The target was the putative bacterial metal-dependent hydrolase J7W16_07575: MDTLRYPIGLFTYNEEESGQLFQVWIDEIKQLPTKLRAAVEGLSEVELDTTYRPQGWTVRQVVHHVADSHMNAYIRFKLALTEENPTIKPYDEGEWAQLADSKLDIDISLKLLEALHARWSILIESLTEEDLQKVFSHPEHMSTITLRESVANYAWHGKHHTAHITERFKRIG

The starting design was a 78-residue minibinder: GELTDAELKALAEEIGAILQKYLDPLDKEIIARSIVKKVDEEAGTVTYTFRYMVAEKNRGEDDDYYGVIFVDVIITVR

The two are predicted to dock like this:
């Protein structure tokens, strides 16, 4: 396992444990914007434009990616809640990270995440168990993904990318 | 019977290791895993689905499962 790419390990989900962990995942999602902002606080422009691992994204790209990813996830949550097993469109995150808005000041995406996660956490907290069993489908393999698993995934995803930043600067030297 | 959480984790690691050996020559790797349990009270069985999400090793960054393949291993116990 590549510990630079997966500093907190791979995403894993065990549905049997999910009832016990669900509130933890909600709390992690709520805290992500604060945790991410703390992770980048005080970094120079040179540090922001440093890759988190060889041939990986820059720290700047990682921050903007988290905003892109979580906007997509939020929309997918609403689609799954309002439609019957909608097919979502995956996106090429590598190509998105090359677009002009990924070169912006990171504060723009940090503010976006604060607002997005405020709405998203309220939405997640409102879900019944019936809602959590609602699904969306990935078009390439027709497999369904529940909203319950998606909550777990994005709790991990925020921590995963935050760790890319915090671990990167522990290894400078 | 039902498997404990520790037994499920150990089995998922063993299955994942076997799967990864087949993936290595294809330049692919496991990037995520899930376990879903379904109980059939009428049949007296428990079914575990171990899902492995697989991507190209030489991908850039791939958090949205773009180009991801799902490999499901289904085990039913009585």
């Amino acid at each position: 396992m590549d510990t630079l790419r997966y500093p907190i390990g791979l995403f894993t989900y065990n549905e049997e444990e999910s009832g016990q962990l669900f509130q933890v995942w909600i709390d992690e999602i709520k805290q992500l914007p604060t945790k991410l902002r703390a992770a980048v606080e005080g970094l120079s422009e040179v540090e922001l434009d440093t890759t988190y691992r060889p041939q990986g994204w820059t720290v700047r790209q990682v921050v903007h990616h988290v905003a892109d990813s979580h906007m997509n996830a939020y929309i997918r949550f609403k689609l799954a809640l309002t439609e019957e097993n909608p097919t979502i469109k995956p996106y090429d995150e590598g190509e998105w990270a090359q677009l002009a808005d990924s070169k912006l000041d990171i504060d723009i995406s940090l503010k976006l995440l604060e607002a997005l996660h405020a709405r998203w956490s309220i939405l997640i907290e409102s879900l019944t168990e019936e809602d959590l069993q609602k699904v969306f489908s990935h078009p390439e393999h027709m497999s369904t993904i529940t909203l319950r698993e998606s909550v777990a995934n994005y709790a991990w995803h925020g921590k995963h990318h935050t760790a890319h930043i915090t671990e990167r600067f522990k290894r400078i030297g | 019977g039902e498997l404990t959480d520790a037994e499920l984790k150990a089995l998922a690691e063993e299955i994942g290791a076997i799967l990864q050996k087949y993936l290595d020559p294809l330049d692919k790797e496991i990037i995520a895993r899930s376990i879903v349990k379904k109980v059939d009270e009428e049949a007296g069985t428990v079914t575990y689905t171990f899902r492995y999400m697989v991507a190209e090793k030489n991908r850039g960054e791939d958090d949205d499962y773009y180009g991801v393949i799902f490999v499901d291993v289904i085990i039913t116990v009585r």

The site had two main parts. In one, the binder's first strand paired with the target backbone from Phe11 to Glu15, and the binder's first helix lay near the acidic target residues Glu16 and Glu17. In the other, a binder loop spanning residues 59 to 68 ran past target Arg5, Tyr52, Arg53 and Trp57 into a polar region containing His65, His157, His161, Arg76 and Glu93. Binder Arg51 and Phe70 made further contacts along target residues 141 to 145.

Each candidate was made from the best design so far, called the template, and compared with it. All structures and effects on binding described here were predicted by computation, and none was measured in the laboratory.

The first candidate, Leu8→Gln/Val36→Ser, ranked higher than the starting design. In the binder helix, Leu8 had only grazed target Asn14, whereas Gln8 hydrogen-bonded to target Glu16. On the first strand, Ser36 rested against target Glu15, which valine had scarcely reached. Polar side chains probably suited this acidic stretch better than hydrocarbons did, although neither substitution was tested alone. Both were carried into the new template.

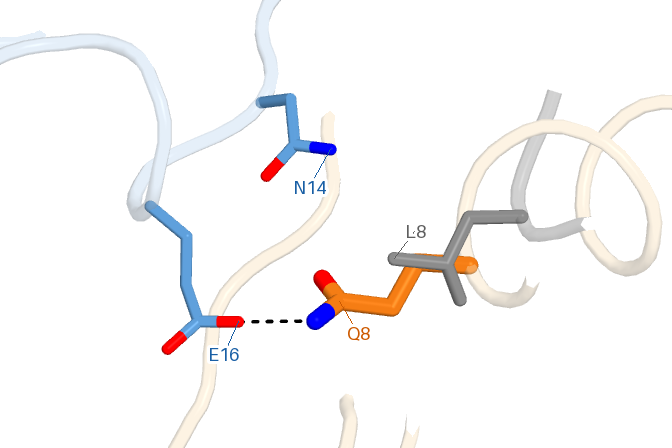
Leu8→Gln is shown with the old side chain in gray, the new one in orange, and target Asn14 and Glu16 in blue. Here and below, any dashes link polar atoms that lie close in one sampled model; some don't hold up in repeat predictions, and the text doesn't count them.

Ile30→Met/Arg33→Phe ranked about level with the template and was not kept. Both positions lay on the first strand, where residue 30 remained marginal to target Leu10. Phe33, like arginine, lay against target Thr12 and made backbone hydrogen bonds to Phe11 and Tyr13. Strand pairing uses main-chain atoms, which may explain why so different a side chain was tolerated.

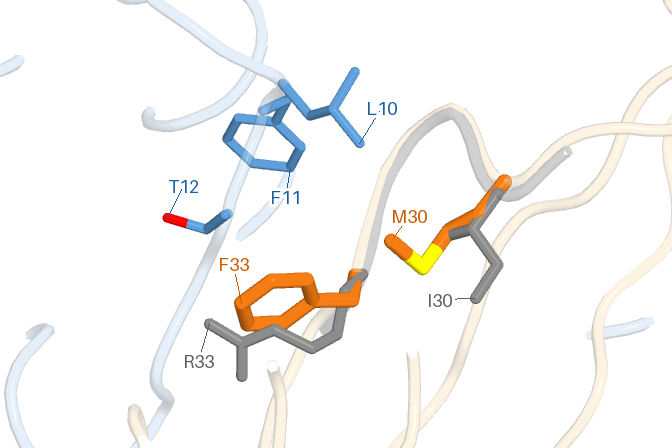
Ile30→Met and Arg33→Phe appear beside target Leu10, Phe11 and Thr12.

With Gln8→His/Gly60→Glu, the predicted stability of the complex was essentially unchanged. His8 preserved the hydrogen bond to target Glu16, suggesting that another donor could stand in for glutamine. In the loop, the backbone of residue 60 exchanged its hydrogen bond to target Arg5 for one to Arg53. The template was retained.

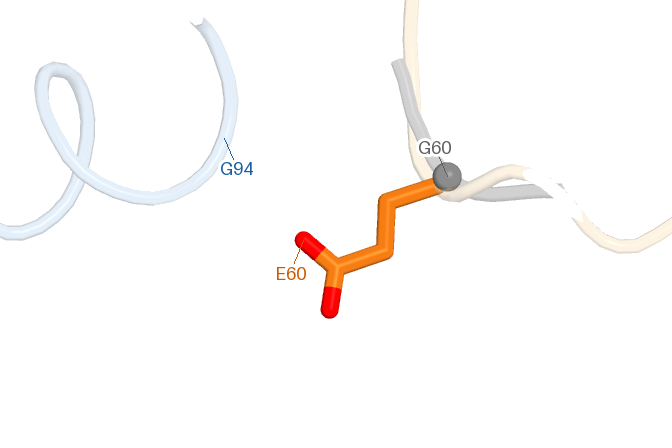
Gly60→Glu is drawn with target Gly94.

The loop substitutions Arg59→Pro/Asp62→Ser were predicted to destabilize the complex and were discarded. Arg59 had lain against target Arg5, despite their like charges, and hydrogen-bonded to Tyr6; proline merely brushed target Gln55. Ser62 removed a negative charge near target Glu93, but the binder shifted, and its Gly60 and Glu61 lost hold of target Arg5 and Tyr52, respectively. Proline restricts the backbone and may have distorted the loop at this position.

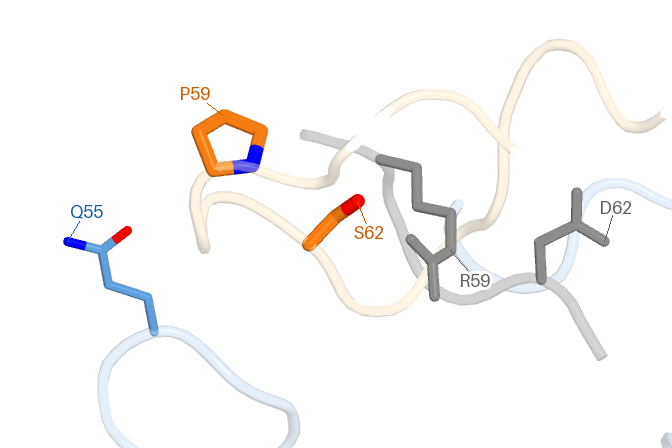
Arg59→Pro and Asp62→Ser are shown near target Gln55, with the old binder superimposed on the new pose.

Asp5→Tyr/Ile31→Val made no appreciable difference to the ranking, and the template stood. In the helix, tyrosine removed a like charge near target Glu16 and settled against Glu16 and Glu17. However, the shorter Val31 on the first strand gave up close contact with target Tyr6, and binder Lys9 lost its salt bridge to Glu17. Gains and losses may have cancelled.

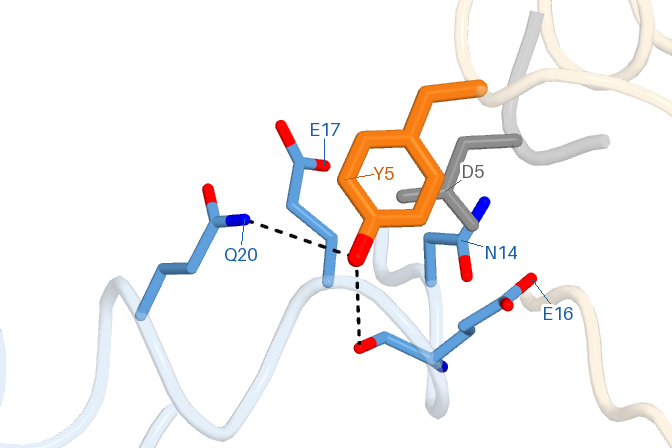
Asp5→Tyr appears with target Asn14, Glu16, Glu17 and Gln20.

The candidate Glu2→Asp/Ile30→Val also ranked alongside the template and was set aside. Each substitution shortened a side chain while preserving its character. Residue 2, near the binder's amino terminus, had no persistent contact in either form, and residue 30 still only skimmed target Leu10.

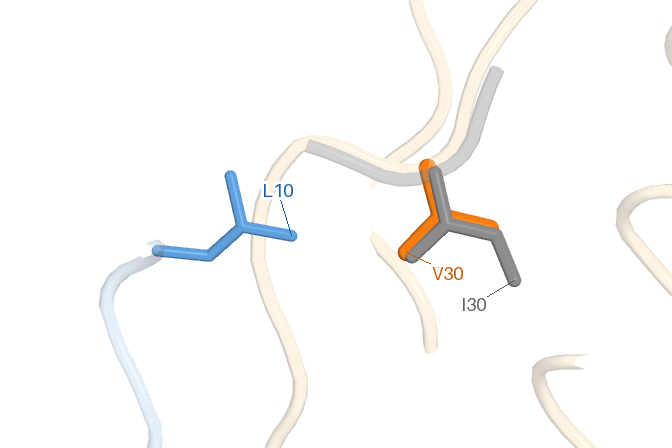
Ile30→Val is shown next to target Leu10.

Gln8→Leu/Arg51→His ranked lower. Returning to leucine removed the hydrogen bond to target Glu16. On the second strand, Arg51 had donated a hydrogen bond to the backbone of target Thr144, whereas the shorter histidine made only glancing contact with Ser143. Binder Ser36 and Phe70 also lost packing against target Glu15 and Ser143, respectively. Either substitution could have been responsible, and neither was kept.

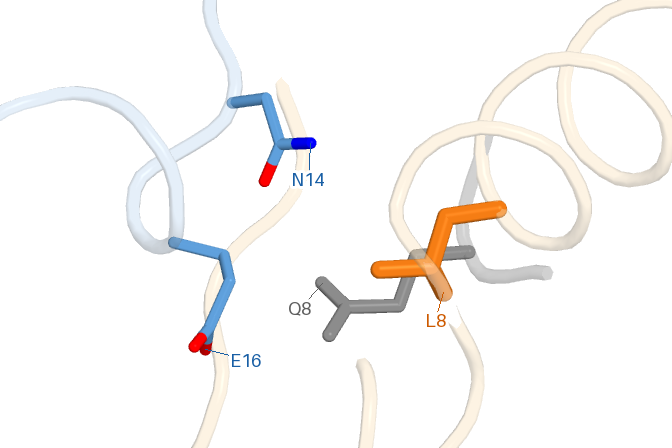
Gln8→Leu is drawn beside target Asn14 and Glu16.

On the first strand, Ile30→Phe/Arg33→Thr was predicted to destabilize the complex, so the template remained. The larger Phe30 gained no real purchase on target Leu10. Thr33 maintained the backbone pairing but lacked arginine's packing against target Thr12, and the salt bridge from binder Lys9 to target Glu17 disappeared. These contact changes did not establish a clear cause.

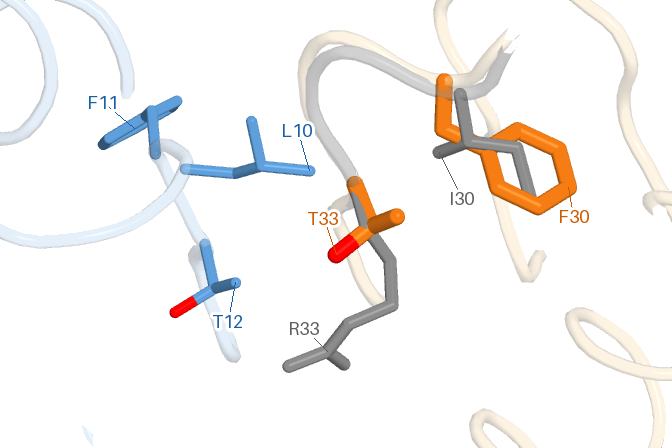
Ile30→Phe and Arg33→Thr are shown along target Leu10, Phe11 and Thr12.

Gln8→Lys/Glu61→Pro left the ranking about where it was and was not adopted. Lys8 formed a salt bridge with target Glu16. In the loop, Glu61 had hydrogen-bonded to target Tyr52 and the Trp57 backbone and paired with Arg53; proline kept only packing against Trp57. The new charge pairs, including one from binder Glu29 to target Arg5, may have compensated. The Thr12 and Glu17 contacts lost in the preceding candidate were lost here too, so their absence was not necessarily costly.

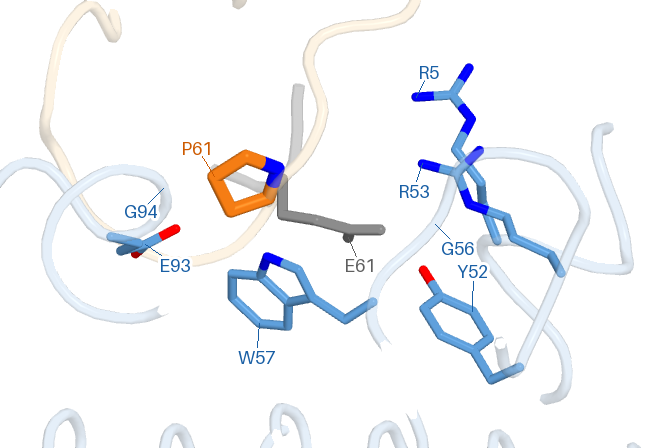
Glu61→Pro appears among target residues including Tyr52, Arg53 and Trp57.

The adjacent loop substitutions Asp64→Leu/Tyr65→Gln were predicted to be roughly neutral. Leu64 gave up aspartate's salt bridge to target Arg76 and its hydrogen bond to the Tyr91 backbone. Meanwhile Gln65, replacing a tyrosine that had hardly engaged target His138, hydrogen-bonded to target Arg76 and Glu93 and lay against Tyr91. One position apparently took over the polar role of its neighbor. The template was unchanged.

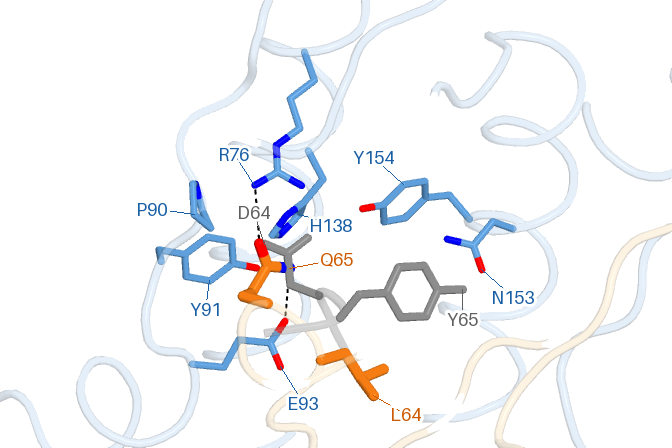
Asp64→Leu and Tyr65→Gln are shown with target residues including Arg76, Tyr91, Glu93 and His138.

Glu2→Asp/Glu61→His ranked about the same as the template and was not carried forward. Residue 2 again had no lasting partner. His61 lost the salt bridge to target Arg53, but still hydrogen-bonded to Tyr52 and rested against Trp57 and Glu93. Elsewhere, binder Asp62 gained a hydrogen bond to target His160, and binder Tyr65 engaged target Phe136 and His138, perhaps offsetting the loss.

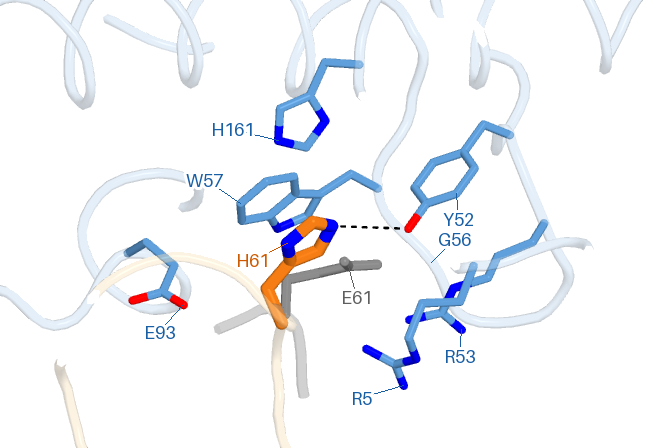
Glu61→His is drawn with nearby target residues, including Tyr52, Arg53, Trp57 and Glu93.

No clear change in rank followed from Lys37→Arg/Glu61→Gln, and the template was again retained. On the first strand, arginine reproduced lysine's salt bridge to target Glu16 and its backbone hydrogen bond to Glu15. Gln61 let go of target Tyr52 and Arg53 but hydrogen-bonded to Trp57 and, through its backbone, to Arg5. Every residue tried at position 61 lay against Trp57, which suggested that this contact might matter more than a negative charge.

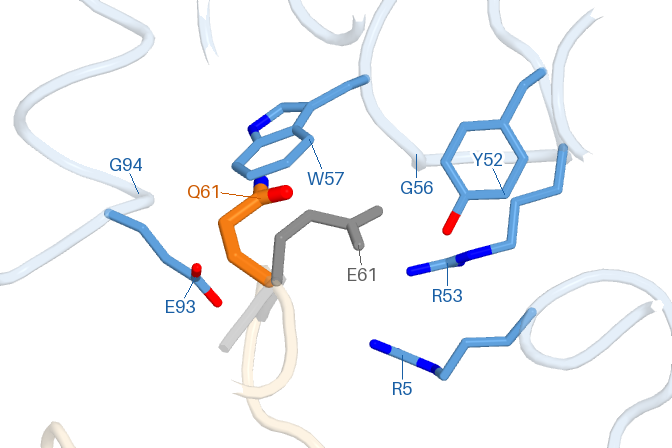
Glu61→Gln appears amid target residues including Arg5, Trp57, Glu93 and Gly94.

Arg59→Pro/Val68→Ile, both in the loop, ranked lower and was dropped. Ile68 preserved the backbone hydrogen bond to target His141. Pro59 lost arginine's contacts with target Arg5 and Tyr6, and the backbones of binder Gly60 and Asp63 lost hydrogen bonds to target Arg5 and Glu93, respectively. Pro59 had now accompanied a lower rank with different partners, making it the likelier cause, possibly through its effect on loop shape.

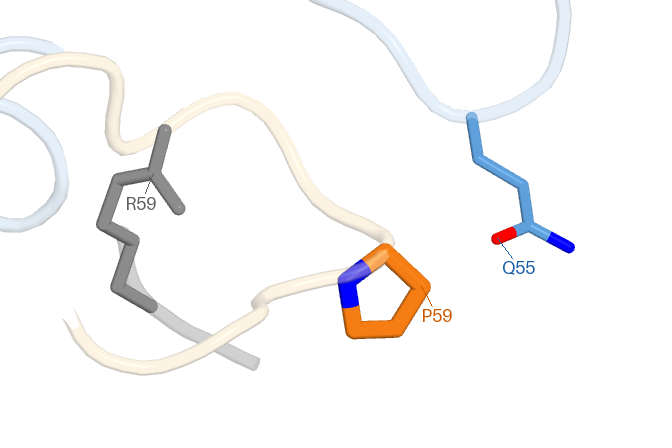
Arg59→Pro is shown near target Gln55, with the old binder overlaid on the new pose.

Gly60→Ile/Asp62→Pro, in the same loop, was predicted to stabilize the complex. Ile60 supplied a side chain that lay against target Gly56, while its backbone bonded to Arg53 instead of Arg5. Pro62 touched the target only lightly, but removed a negative charge near Glu93 and may have stiffened the loop in a favorable shape. Binder Arg59 left target Arg5 and Tyr6 for a salt bridge with Glu93, and binder Glu29 paired with Arg5. Better packing and better charge matching could both have contributed, and the pair entered the template together.

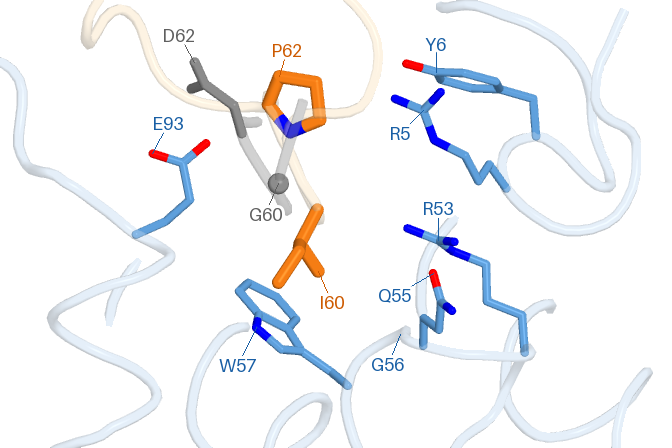
Gly60→Ile and Asp62→Pro are drawn with target residues including Arg5, Arg53, Gly56 and Glu93.

Against this template, Asp63→Leu/Tyr65→Trp ranked lower and was rejected. Binder Asp63 had hydrogen-bonded to target His65, His157 and His161. Leucine, whose side chain cannot make such bonds, lay against target Trp156 and His160 instead. Trp65 kept tyrosine's contacts with target Pro90 and His138 but lost Phe136 and Ile145, and binder Ile60 came away from target Arg53 and Gly56. Removing the carboxylate from the histidine cluster was a plausible cause, though the bulkier tryptophan may have contributed.

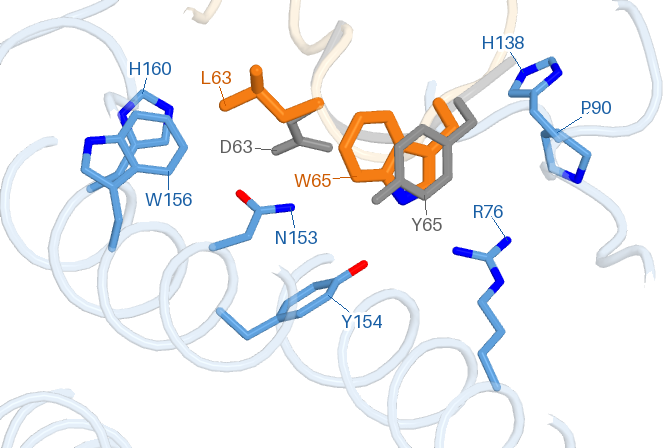
Asp63→Leu and Tyr65→Trp appear with target residues including Pro90, His138, Trp156 and His160.

Asp5→Ile/Ser34→Trp ranked higher and became the template. In the helix, Ile5 packed against target Glu16 and Glu17, where aspartate had placed a like charge. On the first strand, Trp34 traded serine's hydrogen bond to target Glu149 for broader packing across Phe11, Tyr13 and Glu149. Relief of repulsion and burial of a large ring were both plausible benefits. The earlier Tyr5 candidate had removed the same charge without a net gain, which hinted at a role for Trp34 but did not isolate it.

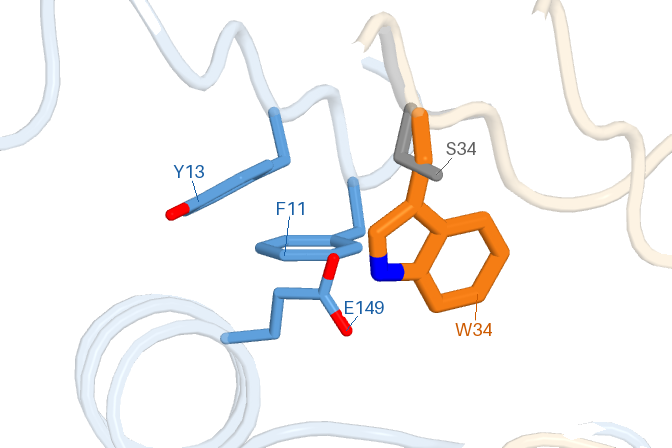
Ser34→Trp is shown against target Phe11, Tyr13 and Glu149.

Ile35→Phe/Arg51→Thr was predicted to destabilize the complex and was not kept. Phe35 preserved the strand pairing and spread over target Thr12, Tyr13 and Asn14, but nearby binder Lys37 lost its backbone hydrogen bond to target Glu15 and its packing against Glu16. Thr51 no longer bonded to the target Thr144 backbone, and binder Phe70 lost its packing against target Ser143. These latter losses had also accompanied His51, suggesting that arginine's reach was useful here.

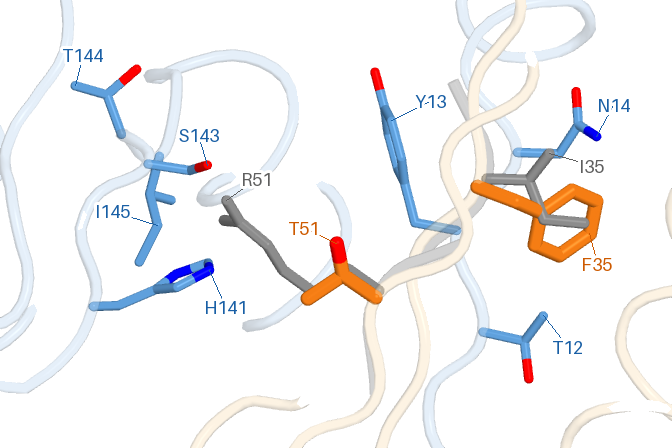
Ile35→Phe and Arg51→Thr are drawn with target residues including Thr12, Tyr13, Asn14, His141 and Thr144.

The best design overall carried Asp5→Ile/Leu8→Gln/Ser34→Trp/Val36→Ser/Gly60→Ile/Asp62→Pro. It ranked far higher than the starting design, and its interface was predicted with confidence.

Its sequence was: GELTIAEQKALAEEIGAILQKYLDPLDKEIIARWISKKVDEEAGTVTYTFRYMVAEKNRIEPDDYYGVIFVDVIITVR

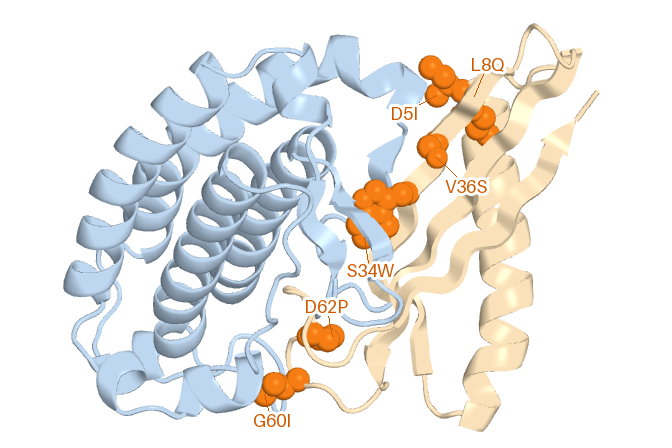
The whole complex is shown with the target in pale blue, the binder in pale orange, and side chains that differ from the starting design as orange spheres.

Taken together, the predictions favored a binder whose residues 33 to 37 paired with the target backbone from Phe11 to Glu15, with a large aromatic side chain at 34 covering target Phe11 and Tyr13. Facing the target's acidic run from Glu15 to Glu17, they favored an uncharged residue at binder position 5, a hydrogen-bond donor at 8, a small polar residue at 36 and a basic one at 37. Binder Arg51 supplied the reach to the target Thr144 backbone.

In the binder loop, the preferred arrangement combined Arg59 paired with target Glu93, a hydrophobic side chain at 60, proline at 62, aspartate at 63 for the target histidines, and a polar partner for target Arg76 at 64 or 65. Position 61 tolerated varied side chains, while 2 and 30 offered little contact. Because substitutions were made in pairs, these individual assignments remained inferences. With that limit, the predictions argued against proline at 59, a hydrocarbon at 63, shorter side chains at 51, the combination of Phe30 and Thr33, and acidic residues at 5 and 62, where they faced the target's own glutamates.